# Mutations at the interface between a nanobody and a SnoaL-like polyketide cyclase

Target, a SnoaL-like polyketide cyclase: MNRAENNTAIMKQFEIMINTADEALSRKLISEKASFFTPASPVPLYGGKGYLSVVHWMRQGFSDVQWKLEEMVAAEDKVAVRWTMTGTHDGDFLGIKATGKKISVCVMNFYYFDEDGKISNDIAAEGMIGILRGIGAMDR

Starting binder, a nanobody (VHH): EVQLVESGGGLVQPGRSLTLSCAASGFTVRTHWTGWYRQAPGKQRELVAAIFPLVTQYADSVKGRFTISRDNAKNSIYLQMNSLRPEDTALYYCAAFILLEVKMYWGQGTQVTVSS

Backbone model:
Amino acid sequence: MNRAENNTAIMKQFEIMINTADEALSRKLISEKASFFTPASPVPLYGGKGYLSVVHWMRQGFSDVQWKLEEMVAAEDKVAVRWTMTGTHDGDFLGIKATGKKISVCVMNFYYFDEDGKISNDIAAEGMIGILRGIGAMDR
Amino acid sequence: EVQLVESGGGLVQPGRSLTLSCAASGFTVRTHWTGWYRQAPGKQRELVAAIFPLVTQYADSVKGRFTISRDNAKNSIYLQMNSLRPEDTALYYCAAFILLEVKMYWGQGTQVTVSS
Repeated sequence: MNRAENNTAIMKQFEIMINTADEALSRKLISEKASFFTPASPVPLYGGKGYLSVVHWMRQGFSDVQWKLEEMVAAEDKVAVRWTMTGTHDGDFLGIKATGKKISVCVMNFYYFDEDGKISNDIAAEGMIGILRGIGAMDR
Repeated sequence: EVQLVESGGGLVQPGRSLTLSCAASGFTVRTHWTGWYRQAPGKQRELVAAIFPLVTQYADSVKGRFTISRDNAKNSIYLQMNSLRPEDTALYYCAAFILLEVKMYWGQGTQVTVSS
């Protein structure tokens, strides 16, 4: 199996990991030195625990949150993934009380792989929220 | 609005323990990144410990000695400082990152002095 095919197989396991919050799988798939930024943290998060922390953060507001892997484009050192993230807003999230509304959100990431075939970094699309934040339209 | 109020600082001897508390209002500690920073005279402010839902992070200089924790019911965070050393002497700040504002909020600081 070439590296691109192996990276694709890793992303299918990553889908299981984030949908089940599987700690053992997170250590298997993600480098201990992996670092990434999430909008919720002013400093990088690290490793499988970092990823699972974001999953659990989402579950605070969306107890049924799920990510469906829609498509992938793989290369030797990276995979681009398009997800559909769904959930029901059933808990307090960012100080917003549960609305009961359902979400269905397109999410896109590039995942980068180290020489051991583990995820070492990712970059998430910010979209319109990045623009609005950058011009201060979300300041209180 | 958002406020962070630290307490628990003081003068202690090397090797002793101290607990810092930070009472938060205007946001919930359960759903936000929070942490402790410190600043010694003439030094830059440095991250000491941080807490986010499932993870804690520590500066290398305090690992094994300091523990950050959170009480969601009291909307507070704590820093348990054990085996204190003179180099831990600093003004300690509670901090929170408010995502919707993209802004770090700080308390007024509480002084910790470790000396014989």

The site on the target comprises a loop from Pro39 to Tyr46, a helix bearing Ser53, Trp57 and Gln60, a second loop around Leu94, and Arg133. The binder's CDR1 and CDR3 reach both loops, while CDR2 lies mainly along the helix. Numbering is sequential in each chain and follows no antibody scheme. Structures and outcomes alike are computed, so each verdict rests on prediction rather than assay.

## p.Phe97Trp

In a word, the prediction for p.Phe97Trp is "better". This CDR3 position keeps its contacts with target Ala40, Ser41 and Pro42 and adds a hydrogen bond to the backbone of target Pro39. The gain plausibly comes from the indole NH, a donor that phenylalanine lacks. The mutant becomes the running best.

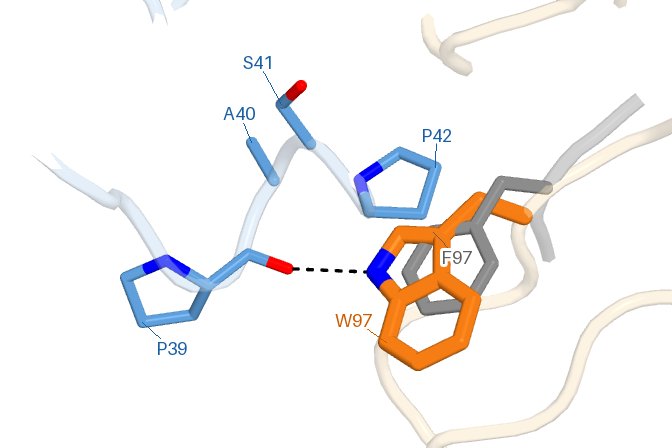
The p.Phe97Trp site, with the old side chain gray, the new one orange and target Pro39 to Pro42 blue. Throughout, dashed lines are the polar contacts of just the one model drawn; only those that persist from model to model count as bonds in the text.

## p.Glu101Asp

If the binder is given p.Glu101Asp, it is predicted to bind about as well as before. In CDR3, Glu101 only grazes target Met138 and Asp139, whereas aspartate forms a salt bridge with target Arg140. A bridge to this terminal, possibly mobile residue may be worth little. Glu101 stays.

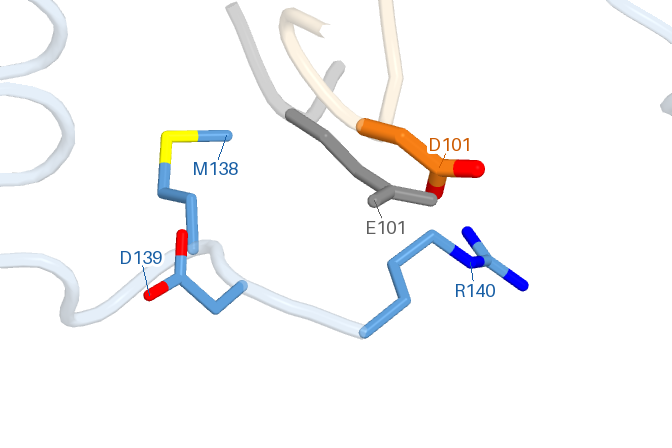
The p.Glu101Asp site with target Met138, Asp139 and Arg140.

## p.Leu99Phe

For the p.Leu99Phe mutant, modelled binding is worse. The new CDR3 residue keeps target Pro39 and Leu94, reaches Ala40 and makes a backbone hydrogen bond with Arg133, but leaves Trp57. Despite new contacts elsewhere, binder Leu54 loses target Ser53 and binder Leu100 loses target Leu94, suggesting that the bulky ring shifts the binder. Leu99 stays.

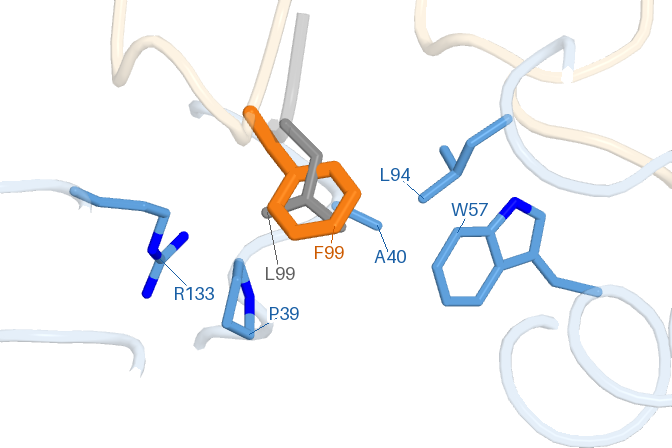
The p.Leu99Phe site with target Pro39, Trp57, Leu94 and Arg133.

## p.His32Trp + p.Trp33Asn + p.Pro53His

Given p.His32Trp + p.Trp33Asn + p.Pro53His, the mutant is expected to fall far short of the running best. Beforehand, binder His32 meets target Leu94, binder Trp33 covers target Ser41 to Val43, and binder Pro53 rests against target Trp57. The mutant cannot be placed reliably on the target, so contacts cannot apportion the blame. It is discarded.

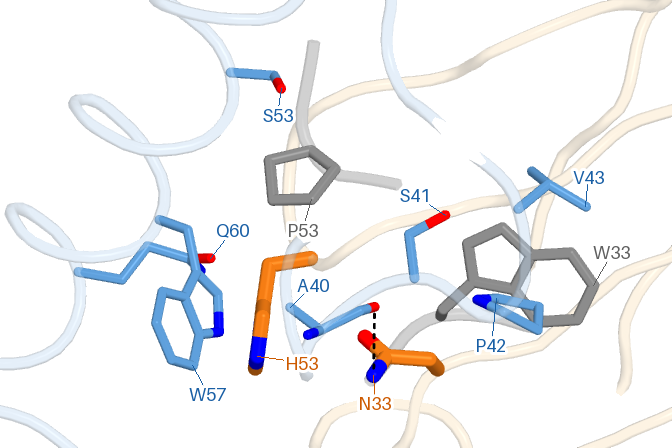
The p.Trp33Asn and p.Pro53His sites with target Ala40 to Val43, Ser53 and Trp57.

## p.Thr28Glu + p.Thr31Arg + p.Glu101Lys

The combination p.Thr28Glu + p.Thr31Arg + p.Glu101Lys is unfavorable for predicted binding. In CDR1, Arg31 keeps the backbone hydrogen bond to target Trp57 and adds bonds to the backbones of target Gln60 and Asp92. However, binder Glu28 brings a like charge near Asp92, and binder His32 loses target Leu94, which may outweigh the gains. Binder Lys101 merely brushes target Asp139. None of the mutations is kept.

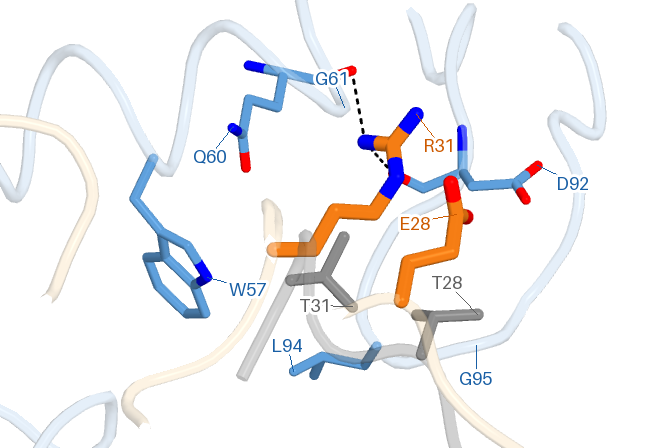
The p.Thr28Glu and p.Thr31Arg sites with target Trp57, Gln60, Asp92 and Leu94.

## p.Thr28Arg

If p.Thr28Arg is tested, it is expected to come out roughly level with the running best. Binder Thr28 skims target Asp92 and Gly95, and arginine finds no lasting partner despite the nearby acid. The position appears peripheral, and Thr28 stays.

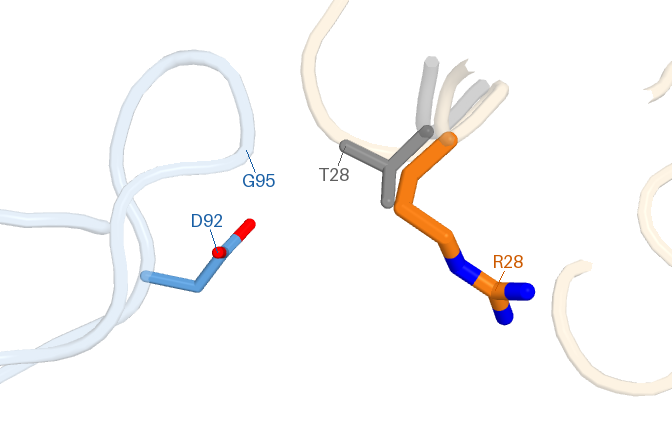
The p.Thr28Arg site with target Asp92 and Gly95.

## p.His32Ile + p.Trp33Tyr + p.Leu99Met

In brief, the prediction for p.His32Ile + p.Trp33Tyr + p.Leu99Met is "far worse". Binder Ile32 gives up the contact with target Leu94, while binder Tyr33 and Met99 retain their predecessors' partners. The lost contact or the smaller ring at 33 could matter, but the contacts do not readily explain so large a drop. The running best stands.

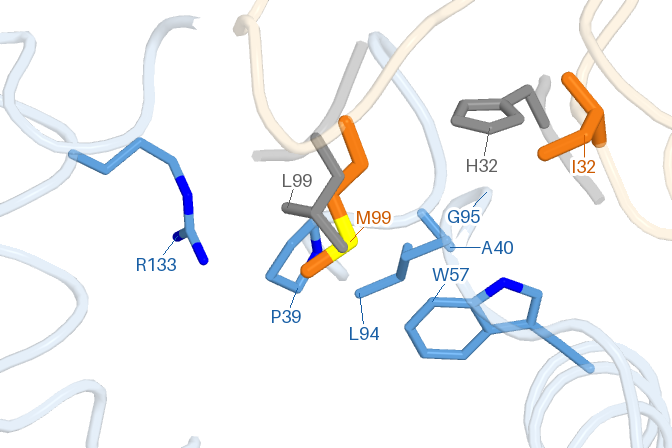
The p.His32Ile and p.Leu99Met sites with target Pro39, Trp57 and Leu94.

## p.Val102Trp

If the binder is given p.Val102Trp, it is predicted to bind the target better. Valine in this CDR3 position touches target Arg133, and tryptophan extends to target Pro39 as well. The longer side chain probably covers more target surface. Trp102 joins Trp97 in the running best.

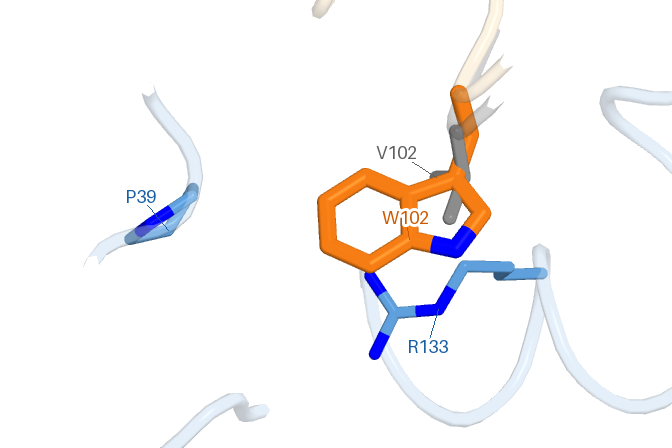
The p.Val102Trp site with target Pro39 and Arg133.

## p.Arg30Glu + p.Phe52Asp + p.Leu99Ile

For the p.Arg30Glu + p.Phe52Asp + p.Leu99Ile mutant, computed binding is far worse. Charge reversal at binder position 30 removes a salt bridge to target Asp92. In CDR2, Phe52 lies against target Ala40, Leu45, Ser53 and Trp57; aspartate hydrogen-bonds to Ser53 but abandons Ala40 and Leu45, and its charge probably suits this largely nonpolar patch poorly. Binder Ile99 loses target Trp57. The effects cannot be separated, and the mutant is dropped.

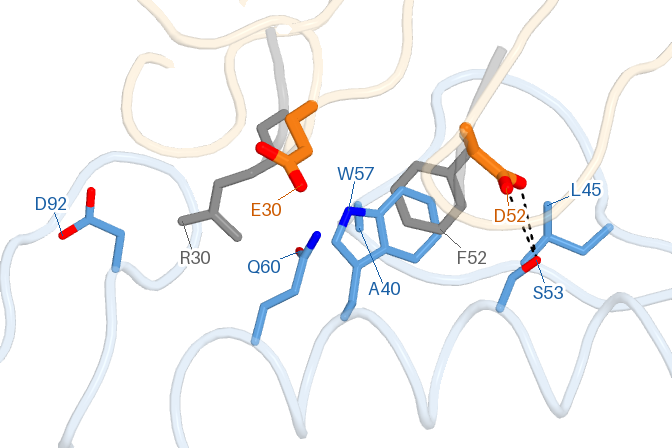
The p.Arg30Glu and p.Phe52Asp sites with target Ala40, Leu45, Ser53, Trp57 and Asp92.

## p.Arg30Ser + p.Trp97Phe + p.Glu101Asp

Given p.Arg30Ser + p.Trp97Phe + p.Glu101Asp, the mutant is expected to trail the running best by a wide margin. Binder Ser30 loses the salt bridge to target Asp92, and binder Phe97 loses the hydrogen bond to target Pro39 and contact with Ser41. Binder Asp101 again pairs with target Arg140. Since that mutation is neutral alone, the other two are the likelier causes. None is kept.

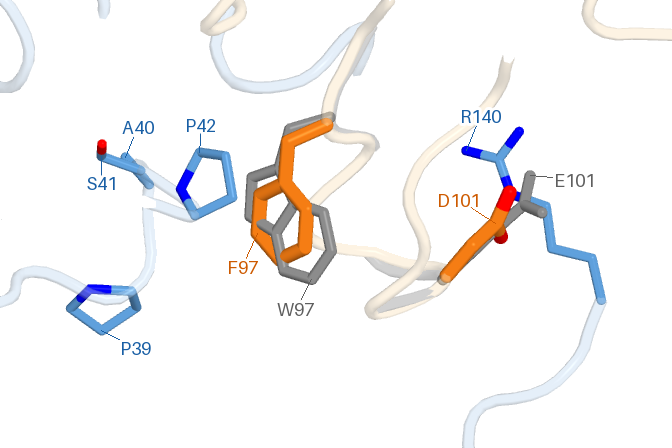
The p.Trp97Phe and p.Glu101Asp sites with target Pro39 to Pro42 and Arg140.

## p.Leu54Ile

The mutation p.Leu54Ile is about neutral for predicted binding. Either isomer in CDR2 rests against target Leu52, Ser53 and His56. Binder Ile54 and Phe52 gain backbone hydrogen bonds to target Ser53, while binder Val55 loses target Lys49, perhaps an even trade. The running best is unchanged.

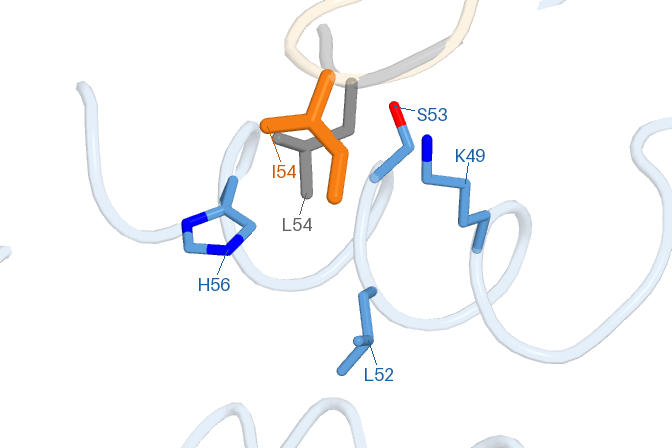
The p.Leu54Ile site with target Lys49, Leu52, Ser53 and His56.

## p.Thr31Asn + p.Pro53Ala + p.Leu54Ile

If p.Thr31Asn + p.Pro53Ala + p.Leu54Ile is tested, it is expected to come out ahead of the running best. Binder Asn31 keeps the backbone bond to target Trp57 and adds a hydrogen bond to target Gln60. Binder Ala53 touches target Ser53 as well as Trp57, and binder Phe52, Ile54 and Val55 gain backbone hydrogen bonds to that serine. Removing proline may let CDR2 settle against the helix. Ile54 alone is neutral, but neither other mutation is isolated. All three are carried forward.

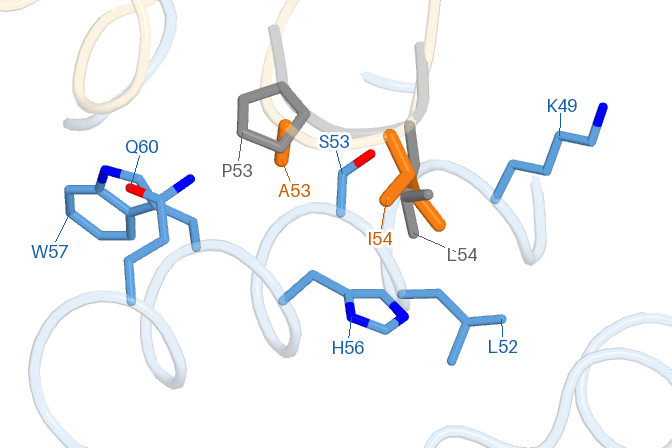
The p.Pro53Ala and p.Leu54Ile sites with target Leu52, Ser53, His56 and Trp57.

## p.Leu99Ala

In a word, the prediction for p.Leu99Ala is "neutral". Alanine loses target Trp57 and scarcely reaches target Pro39 and Leu94, while binder Leu100 gains target Ile96, possibly compensating. This position seems to tolerate trimming better than an aromatic ring. Leu99 stays.

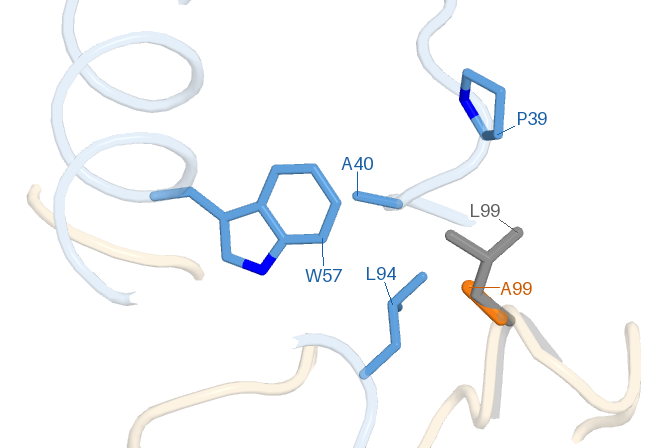
The p.Leu99Ala site with target Pro39, Ala40, Trp57 and Leu94.

## p.Trp33Pro

If the binder is given p.Trp33Pro, it is predicted to bind far worse. In CDR1, Trp33 spans target Ser41 to Val43 and hydrogen-bonds to Ser41, whereas proline touches only Pro42. Binder Ile54 and Val55 also lose their backbone bonds to target Ser53. Both the missing indole and proline's constrained backbone may contribute. Trp33 stays.

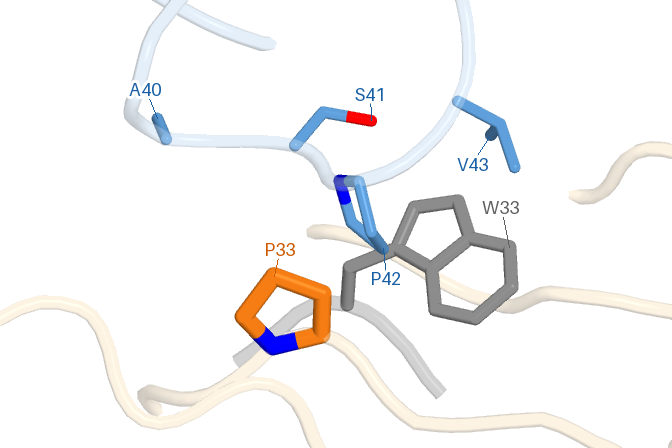
The p.Trp33Pro site with target Ala40 to Val43.

## p.Glu101Gln

For the p.Glu101Gln mutant, modelled binding is essentially unchanged. Binder Glu101 now has no stable partner, and glutamine only brushes target Met138 and Asp139, so charge here appears unimportant. The mutation is not kept.

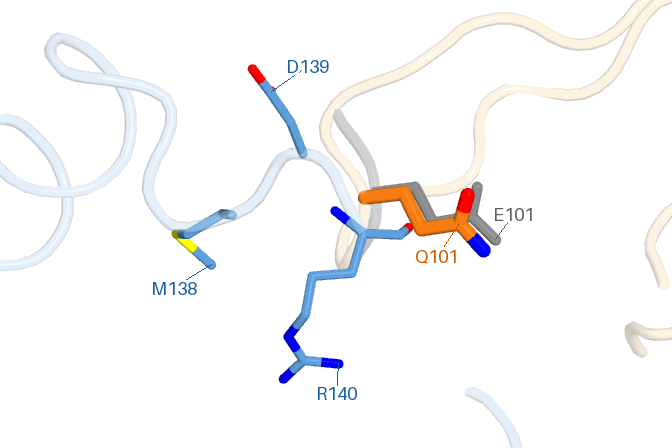
The p.Glu101Gln site with target Met138, Asp139 and Arg140.

## p.Trp102Arg

Given p.Trp102Arg, the mutant is expected to roughly equal the running best. Arginine stays against target Arg133 despite their like charges but loses target Pro39, and binder Phe52 and Ile54 lose backbone bonds to target Ser53. The contacts do not explain this tolerance; side-chain size may matter more than the Pro39 contact itself. Trp102 stays.

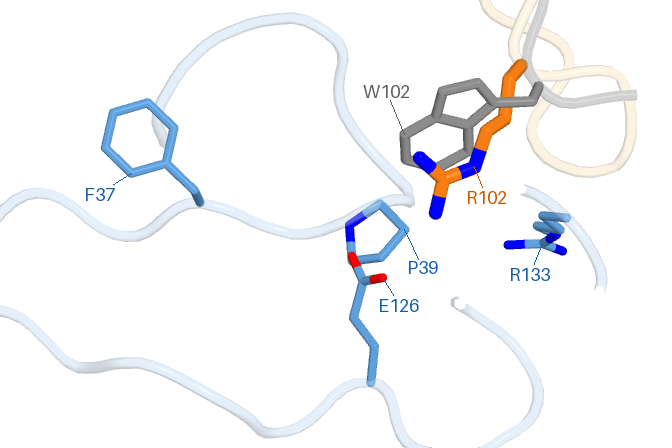
The p.Trp102Arg site with target Phe37, Pro39, Glu126 and Arg133.

## The final design and what the target wants

The overall best design: EVQLVESGGGLVQPGRSLTLSCAASGFTVRNHWTGWYRQAPGKQRELVAAIFAIVTQYADSVKGRFTISRDNAKNSIYLQMNSLRPEDTALYYCAAWILLEWKMYWGQGTQVTVSS

It carries p.Thr31Asn + p.Pro53Ala + p.Leu54Ile + p.Phe97Trp + p.Val102Trp and is predicted to bind far better than the starting nanobody, with a confidently modelled interface.

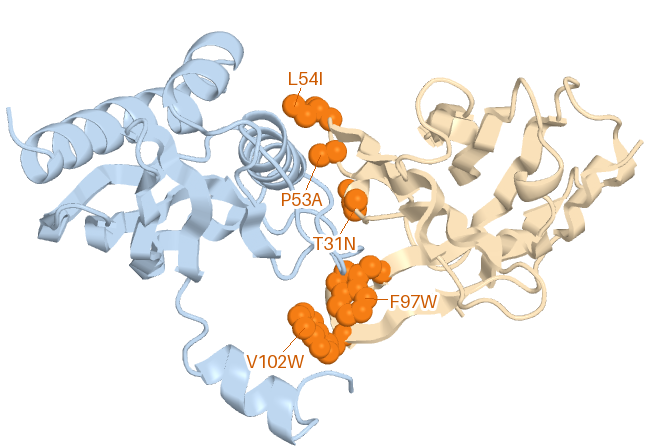
The final complex, with the target pale blue, the binder pale orange and mutated side chains as orange spheres.

The predictions favor tryptophans at binder positions 33 and 97, where they can both cover and hydrogen-bond to the target's Pro39 to Val43 stretch. Binder position 102 appears to prefer a large side chain, with tryptophan and arginine comparable. Along the target helix, the favored CDR2 is nonpolar, with Phe52, Ala53, Ile54 and Val55 gathered around target Ser53. In CDR1, Arg30 and Asn31 meet target Gln60, and His32 meets target Leu94, although the evidence for binder positions 30 to 32, 52 and 53 comes only from combined mutations.

Single mutations at binder positions 28 and 101 offer little, and position 99 accepts leucine or alanine. The predictions argue against proline at 33 and phenylalanine at 99 and, less certainly, against replacing binder His32, placing acids near target Asp92, or putting a charge where binder Phe52 sits.